Substitutions in a minibinder against a bacterial recombinase family protein

The target is a recombinase family protein, or possibly one domain of it, from a SAR202 cluster bacterium: MKSYYACLDCAFVKYAPQPLQHLAVANKASKQGGEVSFYTLEDFDTLTNQGAAKSKLAEKPRVDGLIFFTIRQFFYGGLHMDFLQYILDQGYEVHFAREDISINTKEALDEMFPMIYSSYQLMQRDEPRDYWKPVWDDLDNIPDYKACHSLDTGRPSLNSK

The starting design is a 94-residue minibinder: SRIAEILKRRIDKKDDFTVRQLKKILKQASELAKEEGDDLSAVAEFFAKKSEMSDEEFRKFFKKNAKALISLLEEMLNLGFGEKAREELLDLVR

A model of the two together, with the target as the first chain:
């Protein structure tokens, strides 16, 4: 049975609370013939650089791949296709639960890139400003650390377990 | 999405009408994205290329990518300028 690290999206919590994100990534893992061995969260400290995912790639024992809640996690702060390519170059599978996308090879990434880039373009137009505005304004104005780690209050930050 | 599941089921049963109508909607969406702005040029090109596939190539693509494609299409049509195409999509699944 394959094992996956799951990387959840703190910026999407208002629209898909963490329990729903957990369910979505667990379901995607099951569809791929595996299970989630560990859950982590990209919080606002790591949202734009995928720091939680990068930390997990350094850990042993090695997993078979990573499952992200949404491909939008690669669009924060730029289009992070270099990191996606790096994950594939290291021999990992990559999956996206919300979109039901699986990318296991460079060839699959090349084939899917037009769809990925289209999603990026739409996100630039359709970024939910009401959803993001309170958080991004706070970050720009030296936001409280607690506000950066919780979009809708009360949800504990996941450590990189 | 429910739309993607319904359309996938019909296309798996070799419904030629559904394939042709979905490709027509994708062509419409491509034209709308092209008119809307250059910042949607990849969206326009992507939808155009999918609408230009042969029916057999489209079935193969859709079998693998139904949820992703329909989600992308819904996101585009919800930008507030694709209301007619959005209604055609909803009518298709009824």
């Amino acid at each position: 049975m394959k094992s996956y690290y799951a990387c959840l999206d703190c910026a999407f919590v208002k629209y898909a609370p963490q329990p729903l994100q957990h369910l979505a990534v667990a379901n995607k893992a099951s569809k791929q013939g595996g299970e989630v061995s560990f859950y982590t969260l990209e919080d606002f400290d790591t949202l734009t650089n995928q720091g939680a995912a990068k930390s997990k790639l350094a850990e042993k024992p090695r997993v078979d791949g990573l499952i992200f809640f949404t491909i939008r996690q690669f669009f924060y702060g730029g289009l992070h296709m270099d990191f996606l390519q790096y994950i594939l170059d290291q021999g990992y599978e990559v999956h996206f639960a919300r979109e039901d996308i699986s990318i296991n090879t460079k060839e699959a990434l090349d084939e899917m890139f037009p769809m990925i880039y289209s999603s990026y373009q739409l996100m630039q137009r359709d970024e939910p400003r009401d959803y993001w505005k309170p958080v991004w304004d706070d970050l720009d104005n030296i936001p409280d650390y607690k506000a950066c780690h919780s979009l809708d209050t009360g949800r504990p930050s996941l450590n990189s377990k | 999405s429910r739309i993607a599941e319904i359309l996938k089921r019909r296309i798996d049963k070799k419904d030629d009408f559904t394939v042709r109508q979905l490709k027509k909607i994708l062509k419409q969406a491509s034209e709308l994205a092209k008119e809307e702005g250059d910042d949607l040029s990849a969206v326009a090109e992507f939808f155009a290329k999918k609408s230009e596939m042969s029916d057999e190539e489209f079935r193969k693509f859709f079998k693998k990518n139904a949820k992703a494609l329909i989600s992308l299409l819904e996101e585009m049509l919800n930008l507030g300028f694709g209301e007619k195409a959005r209604e055609e999509l909803l009518d298709l699944v009824r």

The site centres on a helical stretch of the target that includes Pro114, Met115, Tyr117, Ser118, Gln121 and Leu122, with Arg125 in a loop just beyond. Nearby lie Arg72 and the loop and strand running from Arg98 to Ile101. The binder meets this surface mainly with helices 3 and 4 and the loop leading into helix 3.

All structures here are predicted, and the binding outcomes are computed from them rather than measured. Each design makes one substitution in the baseline, the best binder so far, and is compared with it.

1. Q: What comes of changing asparagine 65 to glycine in the binder's helix 4? A: A predicted loss. Asn65 only grazes the target's Met112 and Met115, while Gly65 makes no lasting contact and the binder shifts position. Glycine makes helices more flexible, which may matter more here than the faint contacts that disappear.

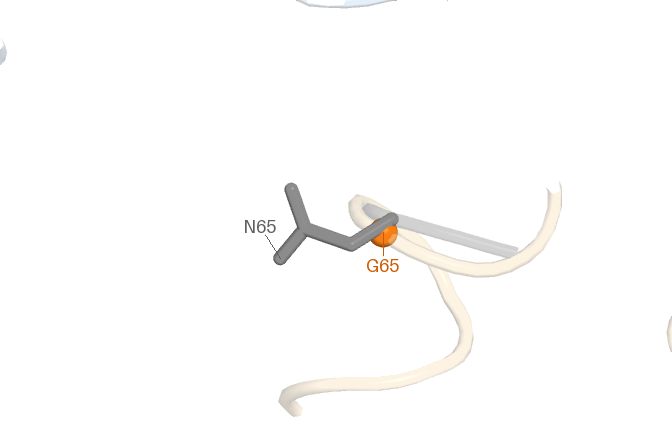
Asparagine 65 to glycine, with the old side chain in gray and the new residue in orange; target residues, blue in these close-ups, are too distant to appear here. These views use one predicted model apiece and draw its polar contacts as dashes; the text goes by what most predictions agree on, which may be fewer bonds.

2. Q: How does lysine 67 to leucine, also in helix 4, fare? A: The prediction is essentially unchanged. Lys67 rests against the target's Asp100, and Leu67 touches Glu99 as well. A hydrocarbon side chain offers these acidic residues no polar partner, which may be why the wider contact brings no benefit. The baseline keeps lysine.

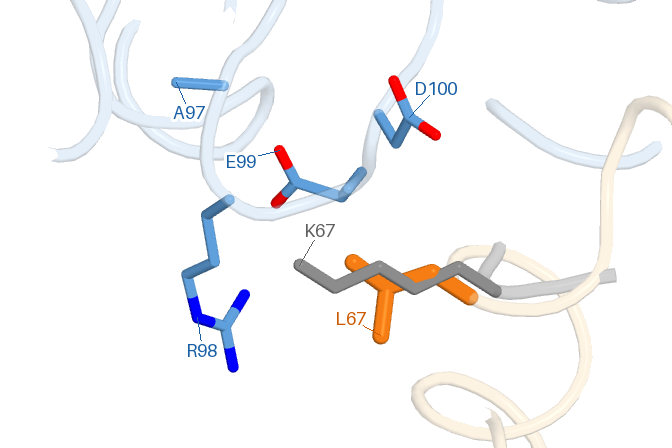
Lysine 67 to leucine, beside target residues Ala97, Arg98, Glu99 and Asp100.

3. Q: What about leucine 40 to tyrosine, in the loop before helix 3? A: The result is a large predicted loss. Leu40 lies against the target's Gln121 and Arg125, whereas Tyr40 lies against Leu122 and Arg125. The binder's Ser41 loses its backbone hydrogen bond to Gln121, and Ala42 no longer nestles against that residue. The bulky ring seems to disturb the fit around Gln121, and a new hydrogen bond from the binder's Lys67 to the target's Arg98 backbone does not make up for it.

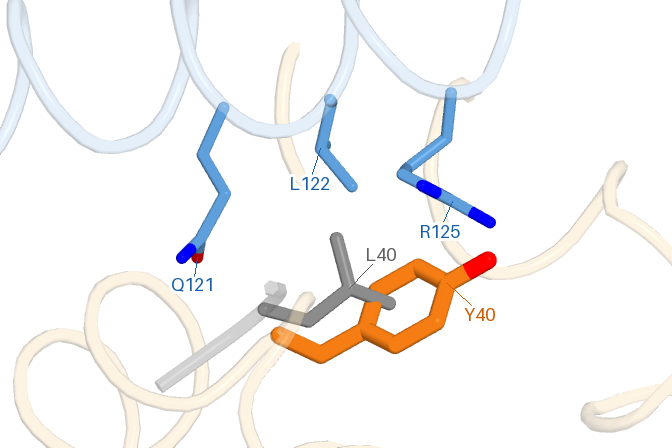
Leucine 40 to tyrosine, with the target's Gln121, Leu122 and Arg125.

4. Q: And leucine 40 to serine? A: This too brings a large predicted loss. The model cannot place the binder reliably, so there are no new contacts to interpret. Small, polar serine presumably lacks the nonpolar surface that leucine lays against the target's Gln121 and Arg125.

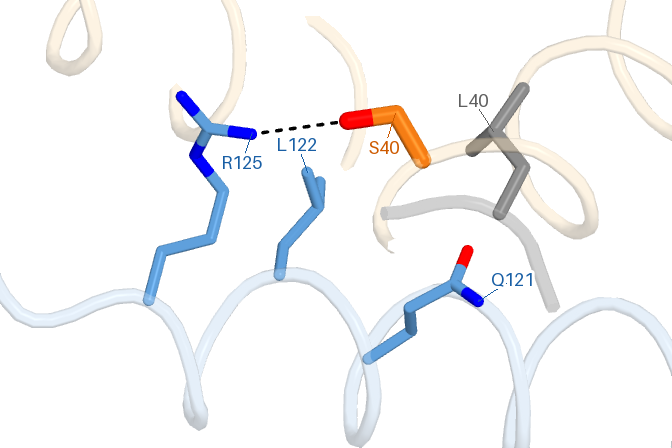
Leucine 40 to serine, shown with target residues Gln121, Leu122 and Arg125.

5. Q: What does lysine 67 to glutamine do in helix 4? A: It gives a predicted gain. Where lysine touches only the target's Asp100, Gln67 also reaches Glu99 and forms a hydrogen bond to the backbone of Arg98. Leucine reached Glu99 without benefit, so the amide's hydrogen bond is the likelier explanation. This design becomes the baseline.

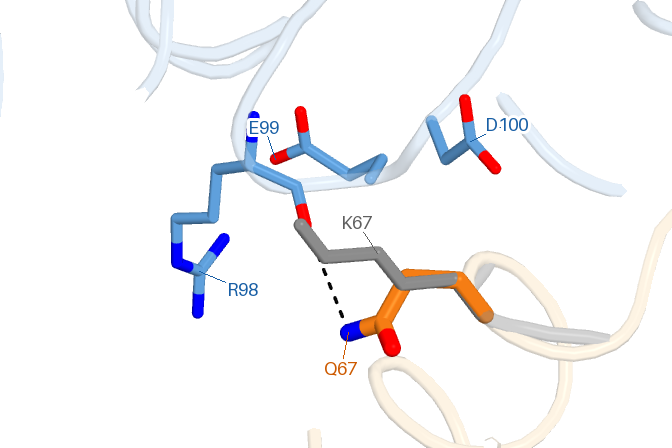
Lysine 67 to glutamine, next to the target's Arg98, Glu99 and Asp100.

6. Q: What follows from glycine 80 to phenylalanine, in the loop after helix 4? A: A loss is predicted. Gly80 just brushes the target's Tyr131, and Phe80 finds no consistent partner. The binder shifts, bringing its Leu40 against the target's Leu122. Glycine can adopt backbone angles that other residues resist, and this turn may depend on them.

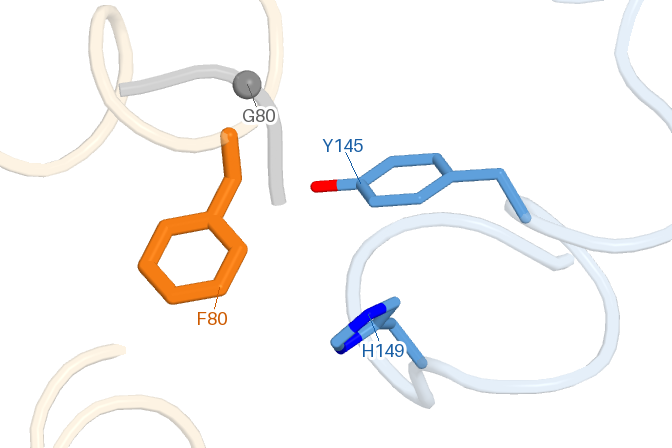
Glycine 80 to phenylalanine, with target residues Tyr145 and His149.

7. Q: How does glutamine 67 to tyrosine compare, back in helix 4? A: It comes out as a predicted loss. Tyr67 keeps the contact with the target's Asp100 but gives up Glu99 and the hydrogen bond to the Arg98 backbone. Tyrosine can form hydrogen bonds, but its rigid ring probably cannot put the hydroxyl where glutamine puts its amide. Gln67 stays.

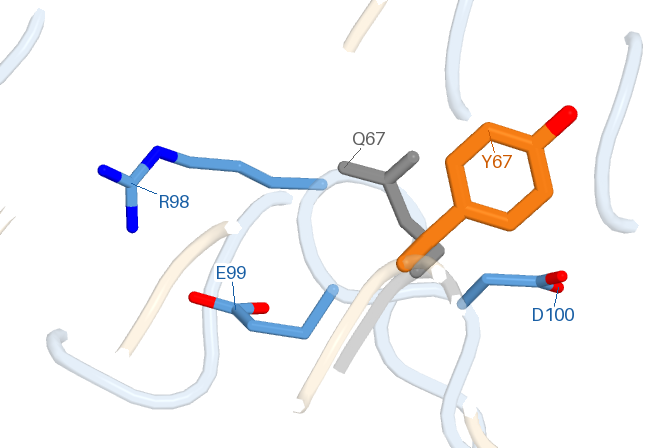
Glutamine 67 to tyrosine, near Arg98, Glu99 and Asp100 of the target.

8. Q: What is the effect of arginine 86 to asparagine in helix 5? A: A predicted loss, although neither residue holds a steady contact with the target. The differences lie elsewhere: the backbone hydrogen bond to the target's Gln121 passes from the binder's Asp39 to Asp38, and Leu40 leaves the target's Arg125 for Leu122. Asparagine suits helices less well than arginine, but the contacts do not explain how the effect reaches that loop.

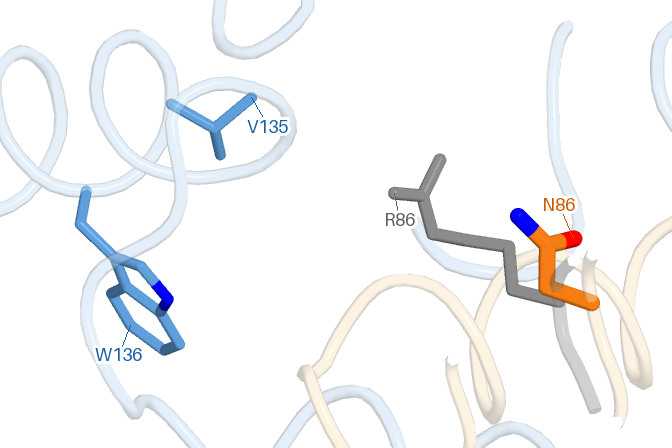
Arginine 86 to asparagine, with the target's Val135 and Trp136.

9. Q: Further along helix 5, what about leucine 90 to valine? A: The predicted outcome is about the same. Neither side chain engages the target persistently, and the binder appears to tolerate the smaller hydrophobic residue. Leu90 remains in the baseline.

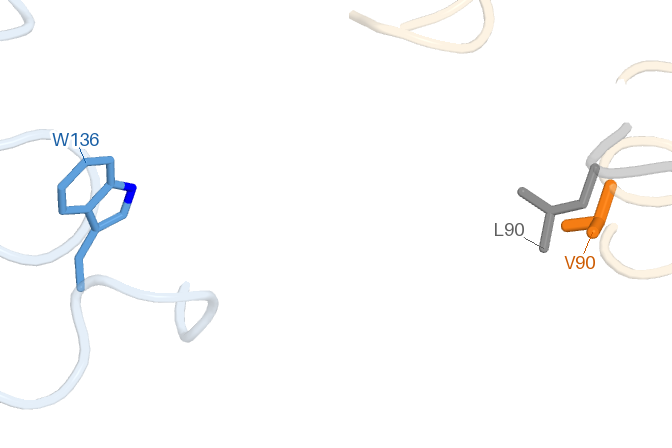
Leucine 90 to valine, shown with target residue Trp136.

10. Q: What happens with valine 43 to alanine in helix 3? A: The design shows a predicted loss. Val43 fits against the target's Ser118 and Leu122 while its backbone hydrogen-bonds to Gln121. Ala43 keeps Ser118 and the hydrogen bond but falls short of Leu122. The binder's Leu40 picks up Leu122, and Asp39 loses its salt bridge to the target's Arg125. A lone methyl group is probably too little to fill this spot.

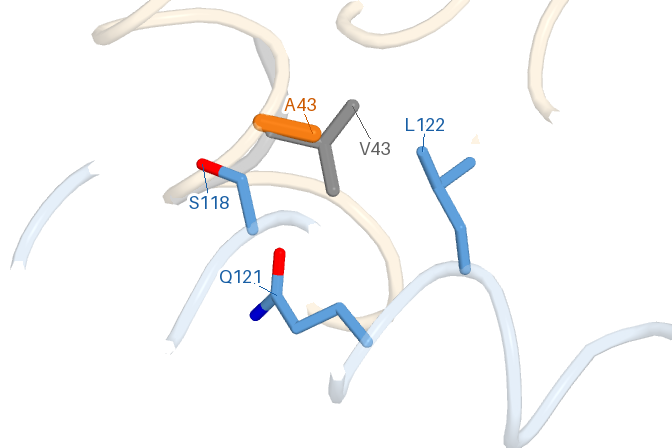
Valine 43 to alanine, facing the target's Ser118, Gln121 and Leu122.

11. Q: How does the loop after helix 2 respond to glycine 37 to alanine? A: With a predicted loss. Either residue only skims the target's Arg125, but with alanine the binder's Glu36 no longer lies snugly against Arg125, and Leu40 parts from Gln121. Val43 gains contact with Gln121 instead. The added methyl likely restricts a turn that positions its neighbours.

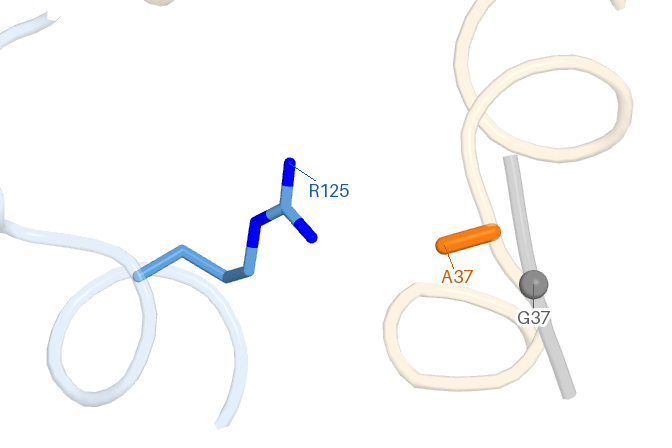
Glycine 37 to alanine, beside Arg125 of the target.

12. Q: What does alanine 42 to threonine do near the start of helix 3? A: The substitution leads to a predicted loss. Ala42 tucks against the target's Tyr117 and Gln121, with backbone hydrogen bonds to Ser118 and Gln121. Thr42 keeps the Tyr117 contact and the bond to Gln121, but loses the rest. The binder's Ser41 also loses its backbone bond to Gln121, although Val43 now rests against that residue. A branched side chain seems to crowd a place where the backbone must come close.

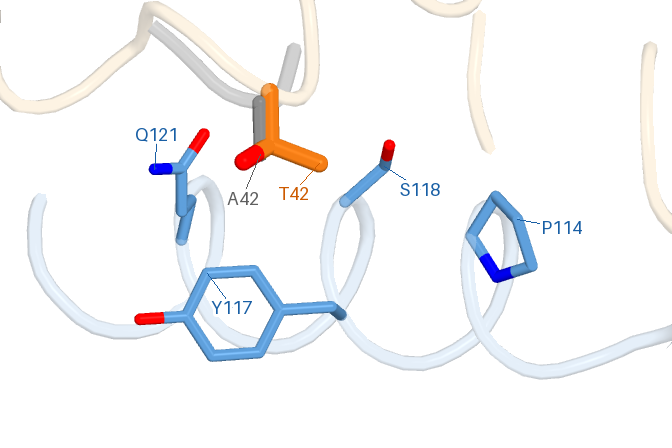
Alanine 42 to threonine, among target residues Pro114, Tyr117, Ser118 and Gln121.

13. Q: And phenylalanine 46 to tyrosine, a turn further along helix 3? A: No clear change is predicted. Both rings cover the target's Pro114 and Met115, and the added hydroxyl finds no hydrogen bond with the target. Close contact lapses between the binder's Phe61 and the target's Met115, and between Glu36 and the target's Arg125, without evident cost. Phe46 is retained.

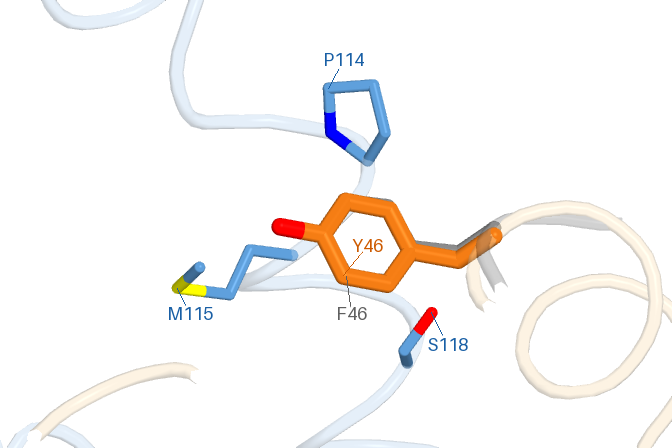
Phenylalanine 46 to tyrosine, with the target's Pro114, Met115 and Ser118.

14. Q: What results from glutamate 74 to proline in helix 4? A: A large predicted loss. Glu74 has no stable contact with the target, yet with Pro74 the model finds no trustworthy binding arrangement. Proline lacks the backbone NH that a helix uses for hydrogen bonding, so it probably distorts the segment carrying the binder's Leu72, Glu75 and Met76.

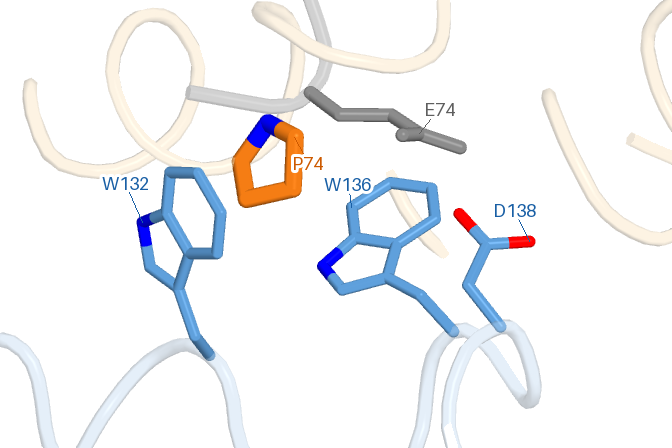
Glutamate 74 to proline, overlaid on the earlier design's pose with target residues Trp132, Trp136 and Asp138.

15. Q: Returning to the loop before helix 3, how does leucine 40 to isoleucine fare? A: It is level with the baseline in the prediction. Ile40 sits against the target's Gln121 and Arg125 just as leucine does. Taken with tyrosine and serine, this suggests a need for a medium-sized aliphatic side chain, with some freedom in its branching. The baseline keeps Leu40.

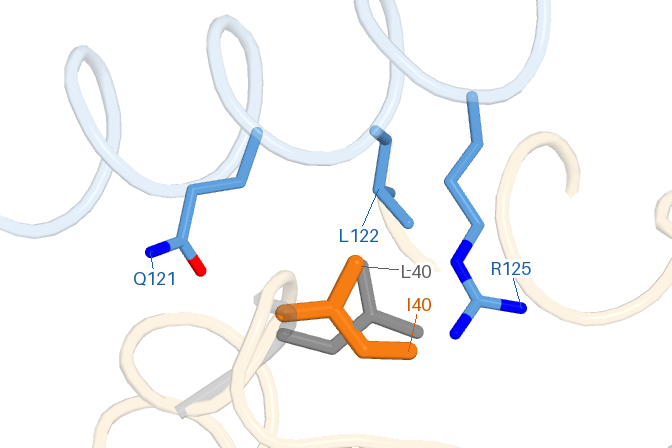
Leucine 40 to isoleucine, alongside the target's Gln121, Leu122 and Arg125.

16. Q: What comes of glutamate 75 to aspartate in helix 4? A: A predicted gain. Like Glu75, Asp75 forms salt bridges with the target's Arg72 and Arg98, and the binder's Leu40 now also touches the target's Leu122. That contact also appears in designs that fare worse, so the contacts alone do not explain the gain. The shorter side chain may hold the same charge in place with less flexibility. Asp75 joins Gln67 in the baseline.

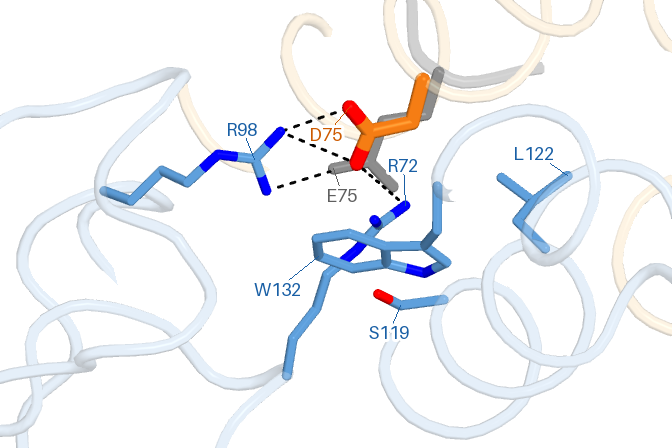
Glutamate 75 to aspartate, with target residues Arg72, Arg98, Ser119, Leu122 and Trp132.

17. Q: What is the effect of valine 43 to proline in helix 3? A: The prediction hardly moves. Pro43 keeps valine's contacts with the target's Ser118 and Leu122, and its ring leans on Gln121 in place of the backbone hydrogen bond. The binder's Asp39 also loses its backbone bond to Gln121. Proline is often tolerated in a helix's first turn, and unlike alanine it still reaches Leu122, which may offset the missing bonds. Val43 stays.

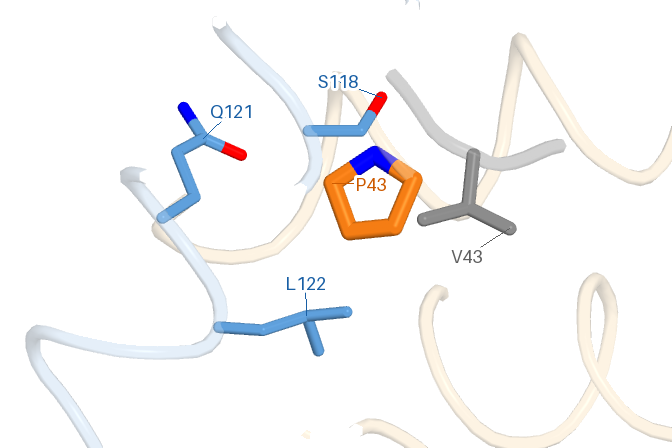
Valine 43 to proline, against the target's Ser118, Gln121 and Leu122.

The best design overall combines lysine 67 to glutamine with glutamate 75 to aspartate. It shows a large predicted gain over the start, and its interface is modelled with confidence.

Its sequence is: SRIAEILKRRIDKKDDFTVRQLKKILKQASELAKEEGDDLSAVAEFFAKKSEMSDEEFRKFFKKNAQALISLLEDMLNLGFGEKAREELLDLVR

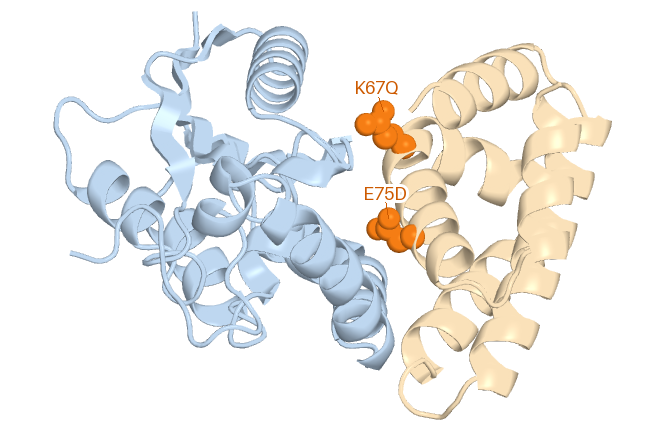
The final complex, with the target in pale blue, the binder in pale orange and the side chains of Gln67 and Asp75 as orange spheres.

So what does this target want from a binder? The predictions favor a close fit around the target's Gln121, which hydrogen-bonds to the binder's backbone at Asp39, Ser41, Ala42 and Val43. That fit goes with a medium aliphatic residue such as leucine or isoleucine at binder position 40, a small alanine at 42, and valine or proline at 43 to reach the target's Leu122. Phenylalanine or tyrosine at 46 covers the target's Pro114 and Met115. The binder's Phe61, Ala68, Leu72, Met76 and Leu79 extend the nonpolar contact, though none is varied here.

At the polar edges, the predictions favor glutamine at binder position 67, bonding to the target's Arg98 backbone, and aspartate at 75, pairing with the target's Arg72 and Arg98. The binder's acidic Glu36 and Asp39, also untested, pair with the target's Arg125.

The predictions weigh against tyrosine or serine at binder position 40, threonine at 42, alanine at 43 and tyrosine in place of Gln67. They also favor keeping residues that hardly meet the target but may shape the binder: Gly37 and Gly80 in the loops, Arg86 in helix 5, and a helix 4 without glycine at 65 or proline at 74.